# Mutational analysis of a minibinder against a bacterial DUF2249 domain-containing protein

The target was a bacterial DUF2249 domain-containing protein: MSFMTADQAKILSDVANLNIEMYKPRLAQLIEDNARLGNTAVLTVFPKHLPLEEIRGLSAELTELGYNVRFEVQEFYYSFNVYWL

The starting minibinder was: SSLIEAADRLANEMRDALIRVRKEYGSENEEAAEKLREALEEIARRNGFTIVSVEREGRKYLFELKDEEGNTFTVKADIGEDEGVTITMRRNRQ

Predicted structure:
């Protein structure tokens, strides 16, 4: 058994941090938990290192499922607000 | 849509205030916590919300707010987190 090199590990972590799939399960759980409590919206953020195209893709996916999604590019984060009123 | 617009505005203003307080006061001290509370309370009041309760645990705050239509908003603020303000909302159905 051998360890990966530090350079390989850095590349893997850099790639993982660009992937919105690392963040989607958290949002999905947040929506479900809040819906079960009787809440009708979650207003959260995503980190700015995520590519904008990934944020747009997530917004489109949720919109297709019937959510009202409002997101904005801010200086230090993306705002990402999901409503199911 | 006015509910959604009001919720978006509240979130944007509170997040901007958290960033300003963190930049001016840091995140690991009582003065920062006090300034954050003052800023968030002022934002809530000037946007027409009633503050139902404020709870604090360390550097984190939990606000319960209500608008004039009875919709409730739970604001979780953590001055030490990059994603420092999250809000959940319950629509008044009465």
């Amino acid at each position: 058994m051998s360890f990966m090199t530090a350079d390989q590990a850095k590349i893997l972590s850099d790639v993982a941090n660009l992937n919105i799939e690392m963040y989607k399960p958290r949002l999905a759980q947040l929506i479900e938990d809040n819906a079960r409590l009787g809440n009708t919206a979650v207003l959260t953020v995503f980190p700015k290192h995520l590519p904008l195209e990934e944020i747009r893709g997530l917004s489109a996916e949720l919109t297709e499922l019937g959510y009202n999604v409002r997101f904005e590019v801010q200086e230090f984060y993306y705002s990402f607000n999901v409503y199911w009123l | 849509s006015s509910l959604i617009e009001a919720a978006d505005r509240l979130a944007n203003e509170m997040r901007d205030a958290l960033i300003r307080v963190r930049k001016e006061y840091g995140s690991e001290n009582e003065e920062a916590a006090e300034k954050l509370r003052e800023a968030l309370e002022e934002i809530a009041r000037r946007n027409g919300f009633t503050i139902v309760s404020v709870e604090r645990e360390g550097r984190k705050y939990l606000f319960e707010l209500k608008d004039e239509e009875g919709n409730t908003f739970t604001v979780k603020a953590d001055i030490g987190e990059d994603e420092g303000v999250t809000i959940t909302m319950r629509r008044n159905r009465q």

All structures and effects reported here came from computational prediction rather than measurement.

## 1. Positions 15, 19 and 91

The starting binder served as the template, the best design so far, and received three mutations: R to L at position 15, I to V at position 19 and R to K at position 91. Predicted binding was reduced, and none was kept. In the binder's first helix, R15 had hydrogen-bonded to the backbone of target L43 and T44 and rested against T44, V45 and Y77, whereas leucine met only L43. Binder V19 still reached target Y77 but not F76, and K91 lacked the earlier backbone hydrogen bond to target T40. Any of these losses could have contributed.

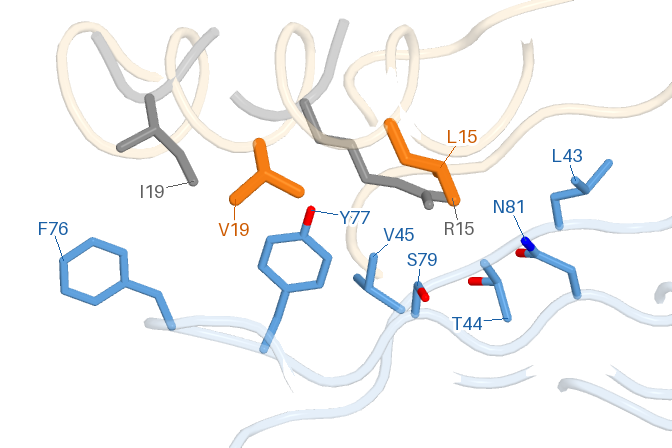
R to L at position 15 and I to V at position 19 (old side chains gray, new orange), with target residues including L43, V45, F76 and Y77 in blue. Here and below, any dashes link polar atoms that lie close in one sampled model; the text follows the consensus of the predictions, so the two can differ.

## 2. Position 5

Mutating E to V at position 5 left predicted binding unchanged, and the template was retained. Both side chains only grazed target R70 from the first helix, which suggested that this glutamate's charge mattered little.

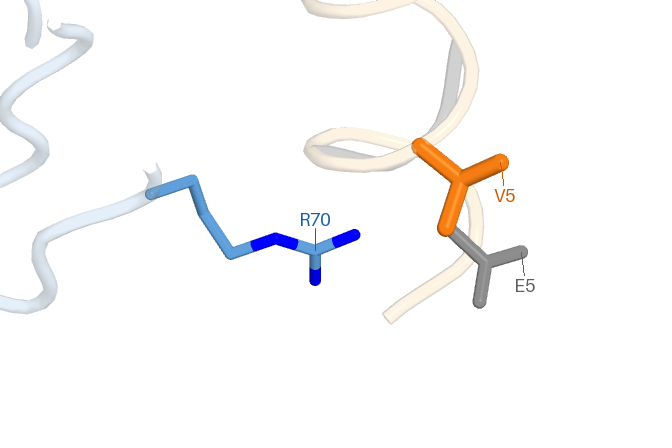
E to V at position 5, beside target R70.

## 3. Position 43

With I to V at position 43 of the binder, predicted binding improved, and this design became the template. The residue lay in the second helix and made no lasting contact with the target in either form. Removing a methyl group may have adjusted the binder's own packing, but the interface contacts offered no explanation.

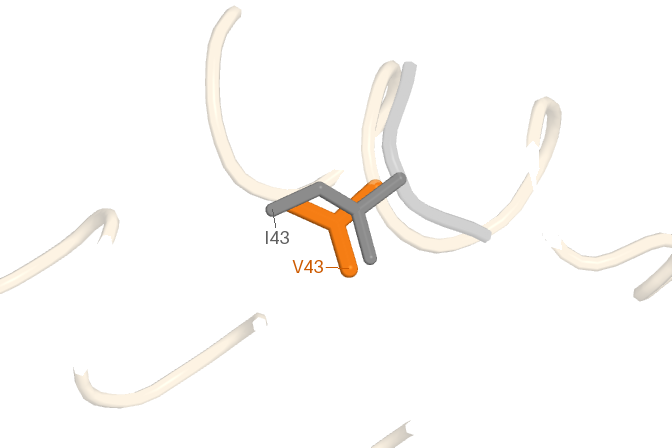
I to V at position 43, with no target residue near enough to be shown.

## 4. Positions 12, 15 and 91

This design combined N to D at position 12, R to M at position 15 and R to K at position 91. Predicted binding improved, and all three entered the template.

Binder N12 had hydrogen-bonded to target E72. Aspartate placed a like charge near E72, but formed a hydrogen bond to target Q74 and a backbone hydrogen bond with Y77. Binder M15 gave up arginine's hydrogen bonds while still lying against target V45 and Y77, and K91 kept the backbone bond to target T40. Further along the first helix, D16 gained a hydrogen bond and close contact with target Y77, and K23 reached target F76. The helix may therefore have settled better against this aromatic loop, although no single mutation could be credited.

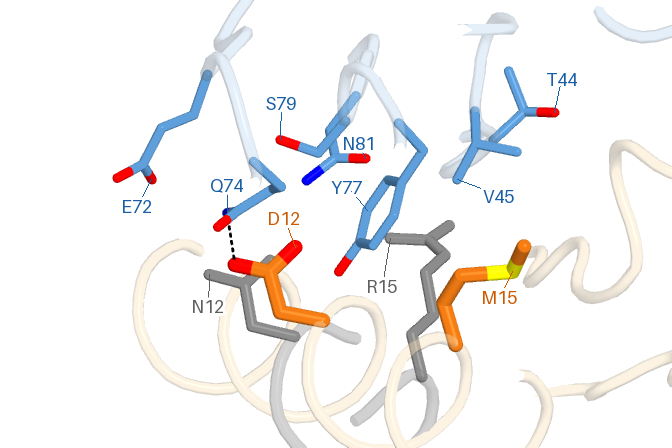
R to M at position 15 and N to D at position 12, with target residues including V45, E72, Q74 and Y77.

## 5. Position 87

The mutation I to L at position 87 reduced predicted binding and was discarded. In the binder's fourth strand, both isomers paired backbone to backbone with target L43 and leaned against it, so the local contacts did not explain the result. Elsewhere, binder D8 and D16 fitted less closely against target R70 and Y77, and binder E83 lost its salt bridge to target R26. Isoleucine's β-branched side chain generally suits strands and may have held this one in better position.

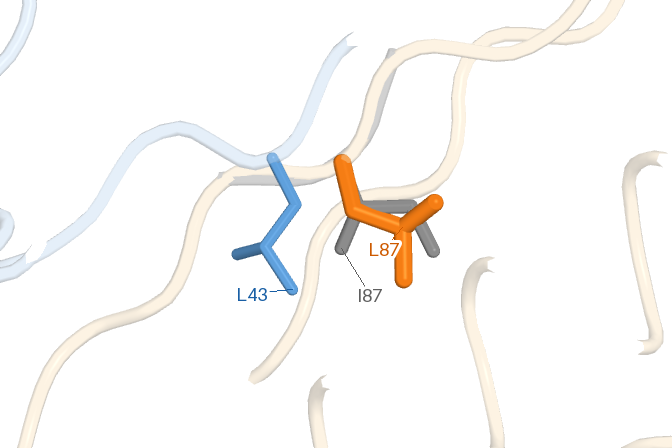
I to L at position 87, next to target L43.

## 6. Position 4

After mutation of I to Y at position 4, predicted binding was greatly reduced, so isoleucine stayed. Near the start of the first helix, I4 had nestled among target R70, Y83 and L85. Tyrosine kept these neighbors and added N68, yet binder D16, K23 and E83 lost distant contacts with target Y77, F76 and R26. The bulky ring may have fitted poorly and shifted the binder.

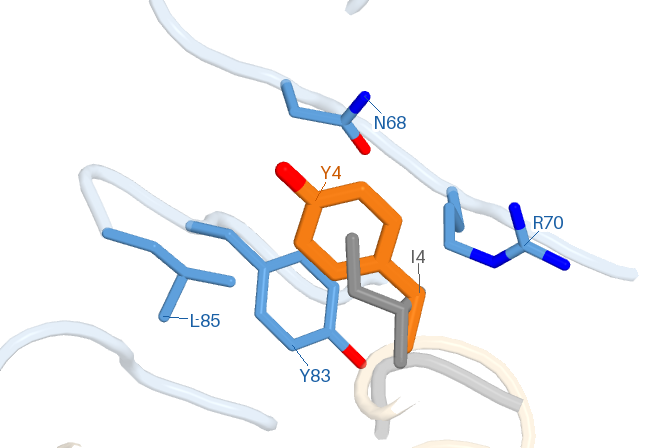
I to Y at position 4, among target N68, R70, Y83 and L85.

## 7. Positions 8, 12 and 16

Three residues of the first helix were mutated together: D to W at position 8, D to H at position 12 and D to L at position 16. Predicted binding was greatly reduced, and the template stood. Binder D8 had formed a salt bridge with target R70 and hydrogen bonds with N81 and Y83, while the other two aspartates had bonded to target Q74 and Y77. The new design could not be placed reliably, leaving its contacts unknown. Loss of this polar network was a plausible cause, but the mutations' effects could not be separated.

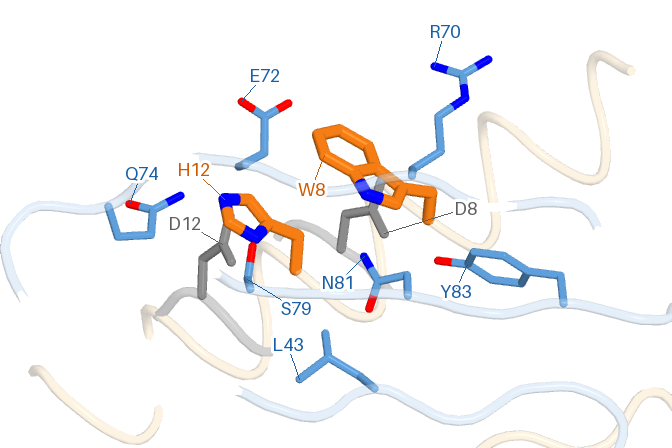
D to W at position 8 and D to H at position 12, with target residues including R70, Q74, N81 and Y83.

## 8. Position 8

With D to E at position 8, predicted binding was unchanged, and aspartate was retained. The longer acid preserved the salt bridge to target R70 and the hydrogen bonds to N81 and Y83. It also lay against Y83, while binder I4, A7 and M89 gave up interactions with that residue. The site apparently accepted a carboxylate at either length.

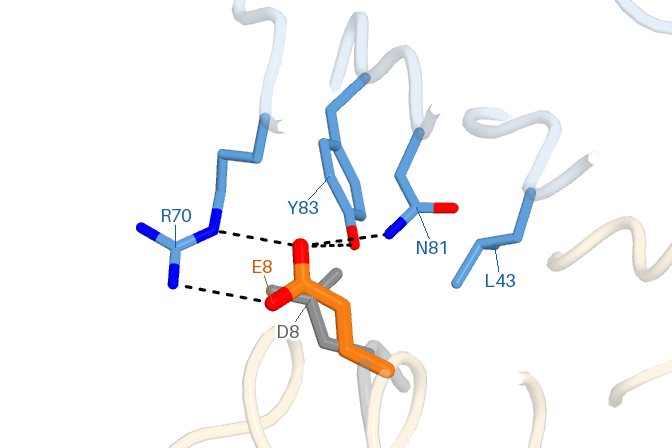
D to E at position 8, with target L43, R70, N81 and Y83.

## 9. Position 23

A charge reversal, K to E at position 23, made no appreciable difference to predicted binding and was not adopted. Lysine had extended from the first helix to rest on target F76, which glutamate scarcely reached. The salt bridge between binder E83 and target R26 also disappeared, suggesting that neither interaction was essential.

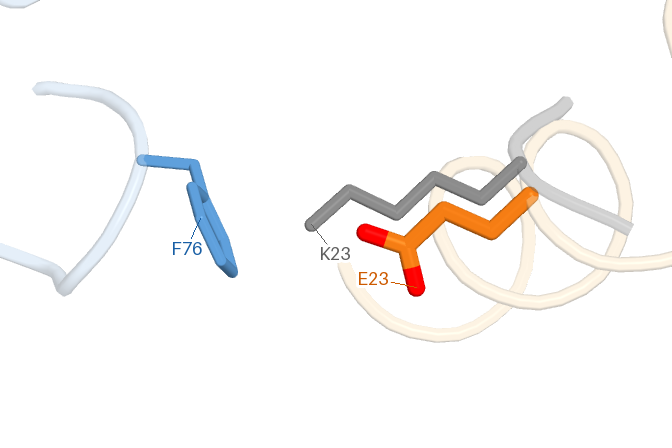
K to E at position 23, near target F76.

## 10. Position 16

Mutating D to I at position 16 sharply reduced predicted binding, and the design was set aside. Aspartate had both touched and hydrogen-bonded to target Y77, whereas isoleucine made only glancing contact. Binder K23 also parted from target F76. Since a hydrocarbon side chain cannot accept a hydrogen bond, the missing polar link to Y77 was the likeliest explanation.

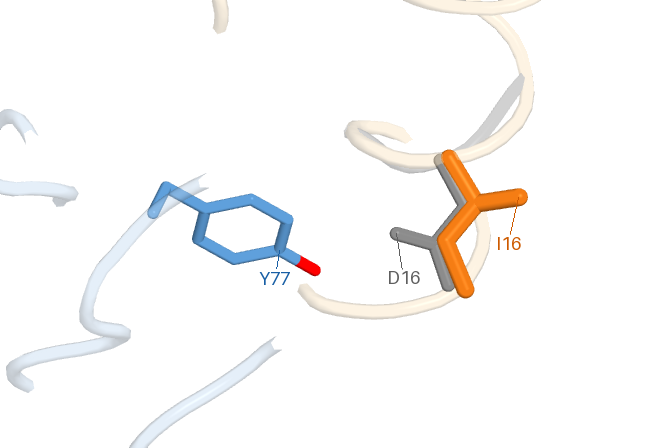
D to I at position 16, beside target Y77.

## 11. Position 4

The design carrying I to T at position 4 showed greatly reduced predicted binding and was dropped. Threonine stayed against target R70 and Y83 but no longer reached L85, and the binder's contacts with target V45, F76 and Y77 thinned. Together with the tyrosine result, this implied that the site favored a medium-sized aliphatic residue over a smaller polar or larger aromatic one.

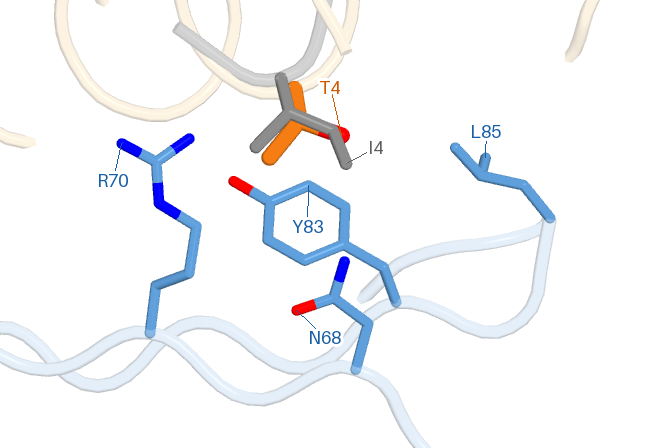
I to T at position 4, among target N68, R70, Y83 and L85.

## 12. Position 88

The mutation T to A at position 88 improved predicted binding and was carried into the template. Threonine, in the fourth strand, had contacted target N34, while alanine sat against N39. Nearby, binder T86 gained contact with target L30 and a hydrogen bond to T44, although binder D16 and E83 lay less snugly against target Y77 and V45. The smaller side chain may have let the strand seat more comfortably.

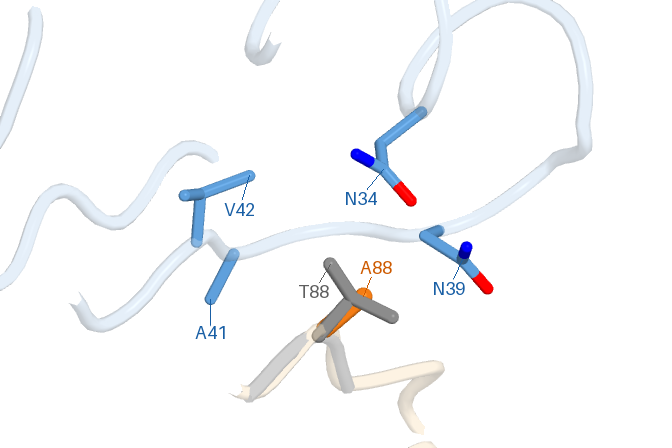
T to A at position 88, with target N34, N39, A41 and V42.

## 13. Position 86

Following T to S at position 86, predicted binding was unchanged, and threonine was kept. Serine merely brushed target L43 and T44, lacking threonine's contact with L30 and hydrogen bond to T44. Those interactions thus seemed dispensable, and were unlikely by themselves to explain the preceding improvement.

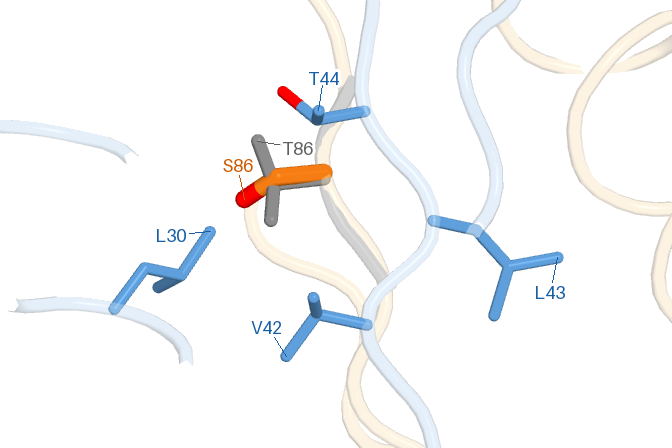
T to S at position 86, with target L30, V42, L43 and T44.

## 14. Position 23

Introducing K to T at position 23 left both predicted binding and the template unchanged. Threonine lost touch with target F76 and found no other stable partner. Binder D16 and E83 regained close contact with target Y77 and V45, while binder T86 lost its bond to target T44. As with glutamate, this position appeared tolerant.

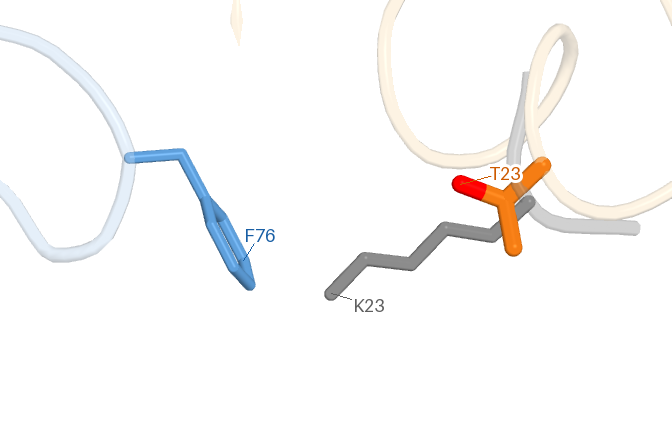
K to T at position 23, shown with target F76.

## 15. Position 89

With M to Y at position 89, predicted binding was reduced, so methionine remained. Tyrosine preserved the fourth strand's backbone pairing with target T40 and A41, but not methionine's contact with Y83. Binder I4 and A7 also lost interactions with Y83, and I4 separated from target L85. Similar losses at Y83 had been tolerated in design 8, where binder E8 lay against the ring. Here, the lack of such compensation, or the loss at L85, may have mattered.

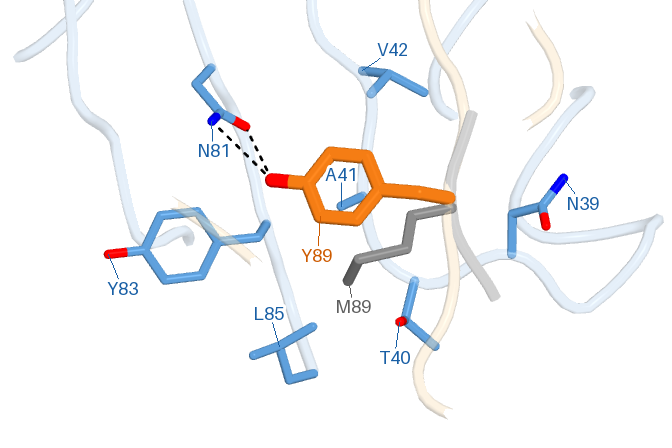
M to Y at position 89, with target residues including T40, A41, Y83 and L85.

## 16. Position 19

Mutation of I to W at position 19 gave essentially unchanged predicted binding and was not retained. Both residues lay against target F76 and Y77, although with tryptophan, binder D12 lost its hydrogen bond to target Q74. The loop seemed to accommodate the larger side chain without rewarding it.

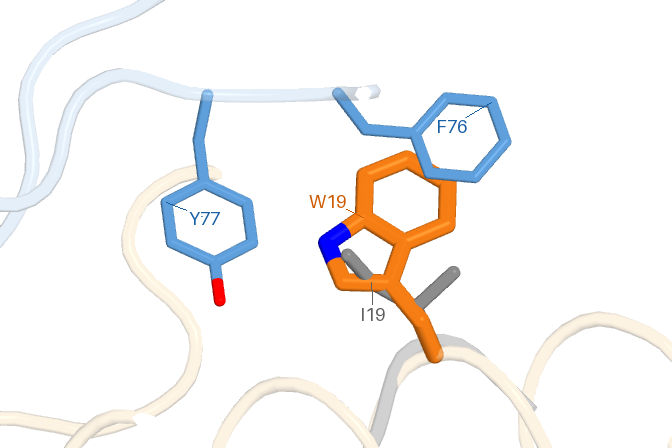
I to W at position 19, beside target F76 and Y77.

## The best design and the target's preferences

Design 12 was the best overall, with greatly improved predicted binding relative to the start. It carried N to D at position 12, R to M at position 15, I to V at position 43, T to A at position 88 and R to K at position 91, and its interface was modelled with confidence.

Its sequence was: SSLIEAADRLADEMMDALIRVRKEYGSENEEAAEKLREALEEVARRNGFTIVSVEREGRKYLFELKDEEGNTFTVKADIGEDEGVTIAMRKNRQ

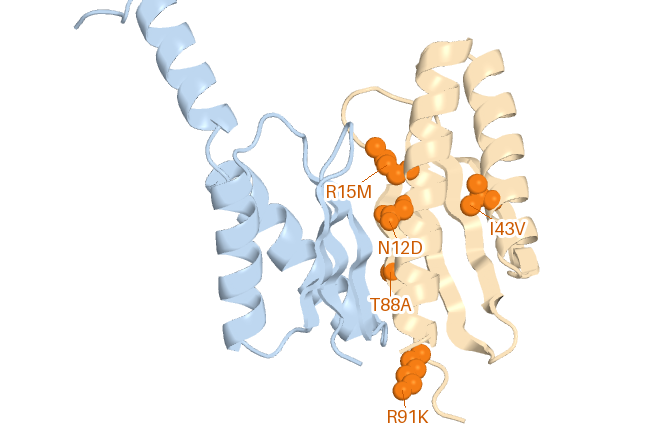
The final complex, with the target pale blue, the binder pale orange and side chains that differ from the start as orange spheres.

The predictions favored a binder that engaged the target through its first helix and fourth strand. In the helix, they favored isoleucine at position 4 against target R70, Y83 and L85, either acid at position 8 for target R70, N81 and Y83, and aspartate at position 16 to hydrogen-bond with target Y77. Binder D12 near target Q74, M15 against target V45 and Y77, and K91 beside target T40 were supported only as a group. Position 19 accepted either isoleucine or tryptophan against the aromatic loop.

In the strand, the predictions favored backbone pairing with target T40, A41 and L43, with β-branched isoleucine at position 87, small alanine at 88 and flexible methionine at 89. Valine was preferred at position 43, away from the interface, while positions 5, 23 and 86 tolerated the mutations tried. The changes to avoid, as modelled, were leucine at 87, tyrosine at 89 and, above all, tyrosine or threonine at 4, isoleucine at 16, and joint replacement of the aspartates at 8, 12 and 16.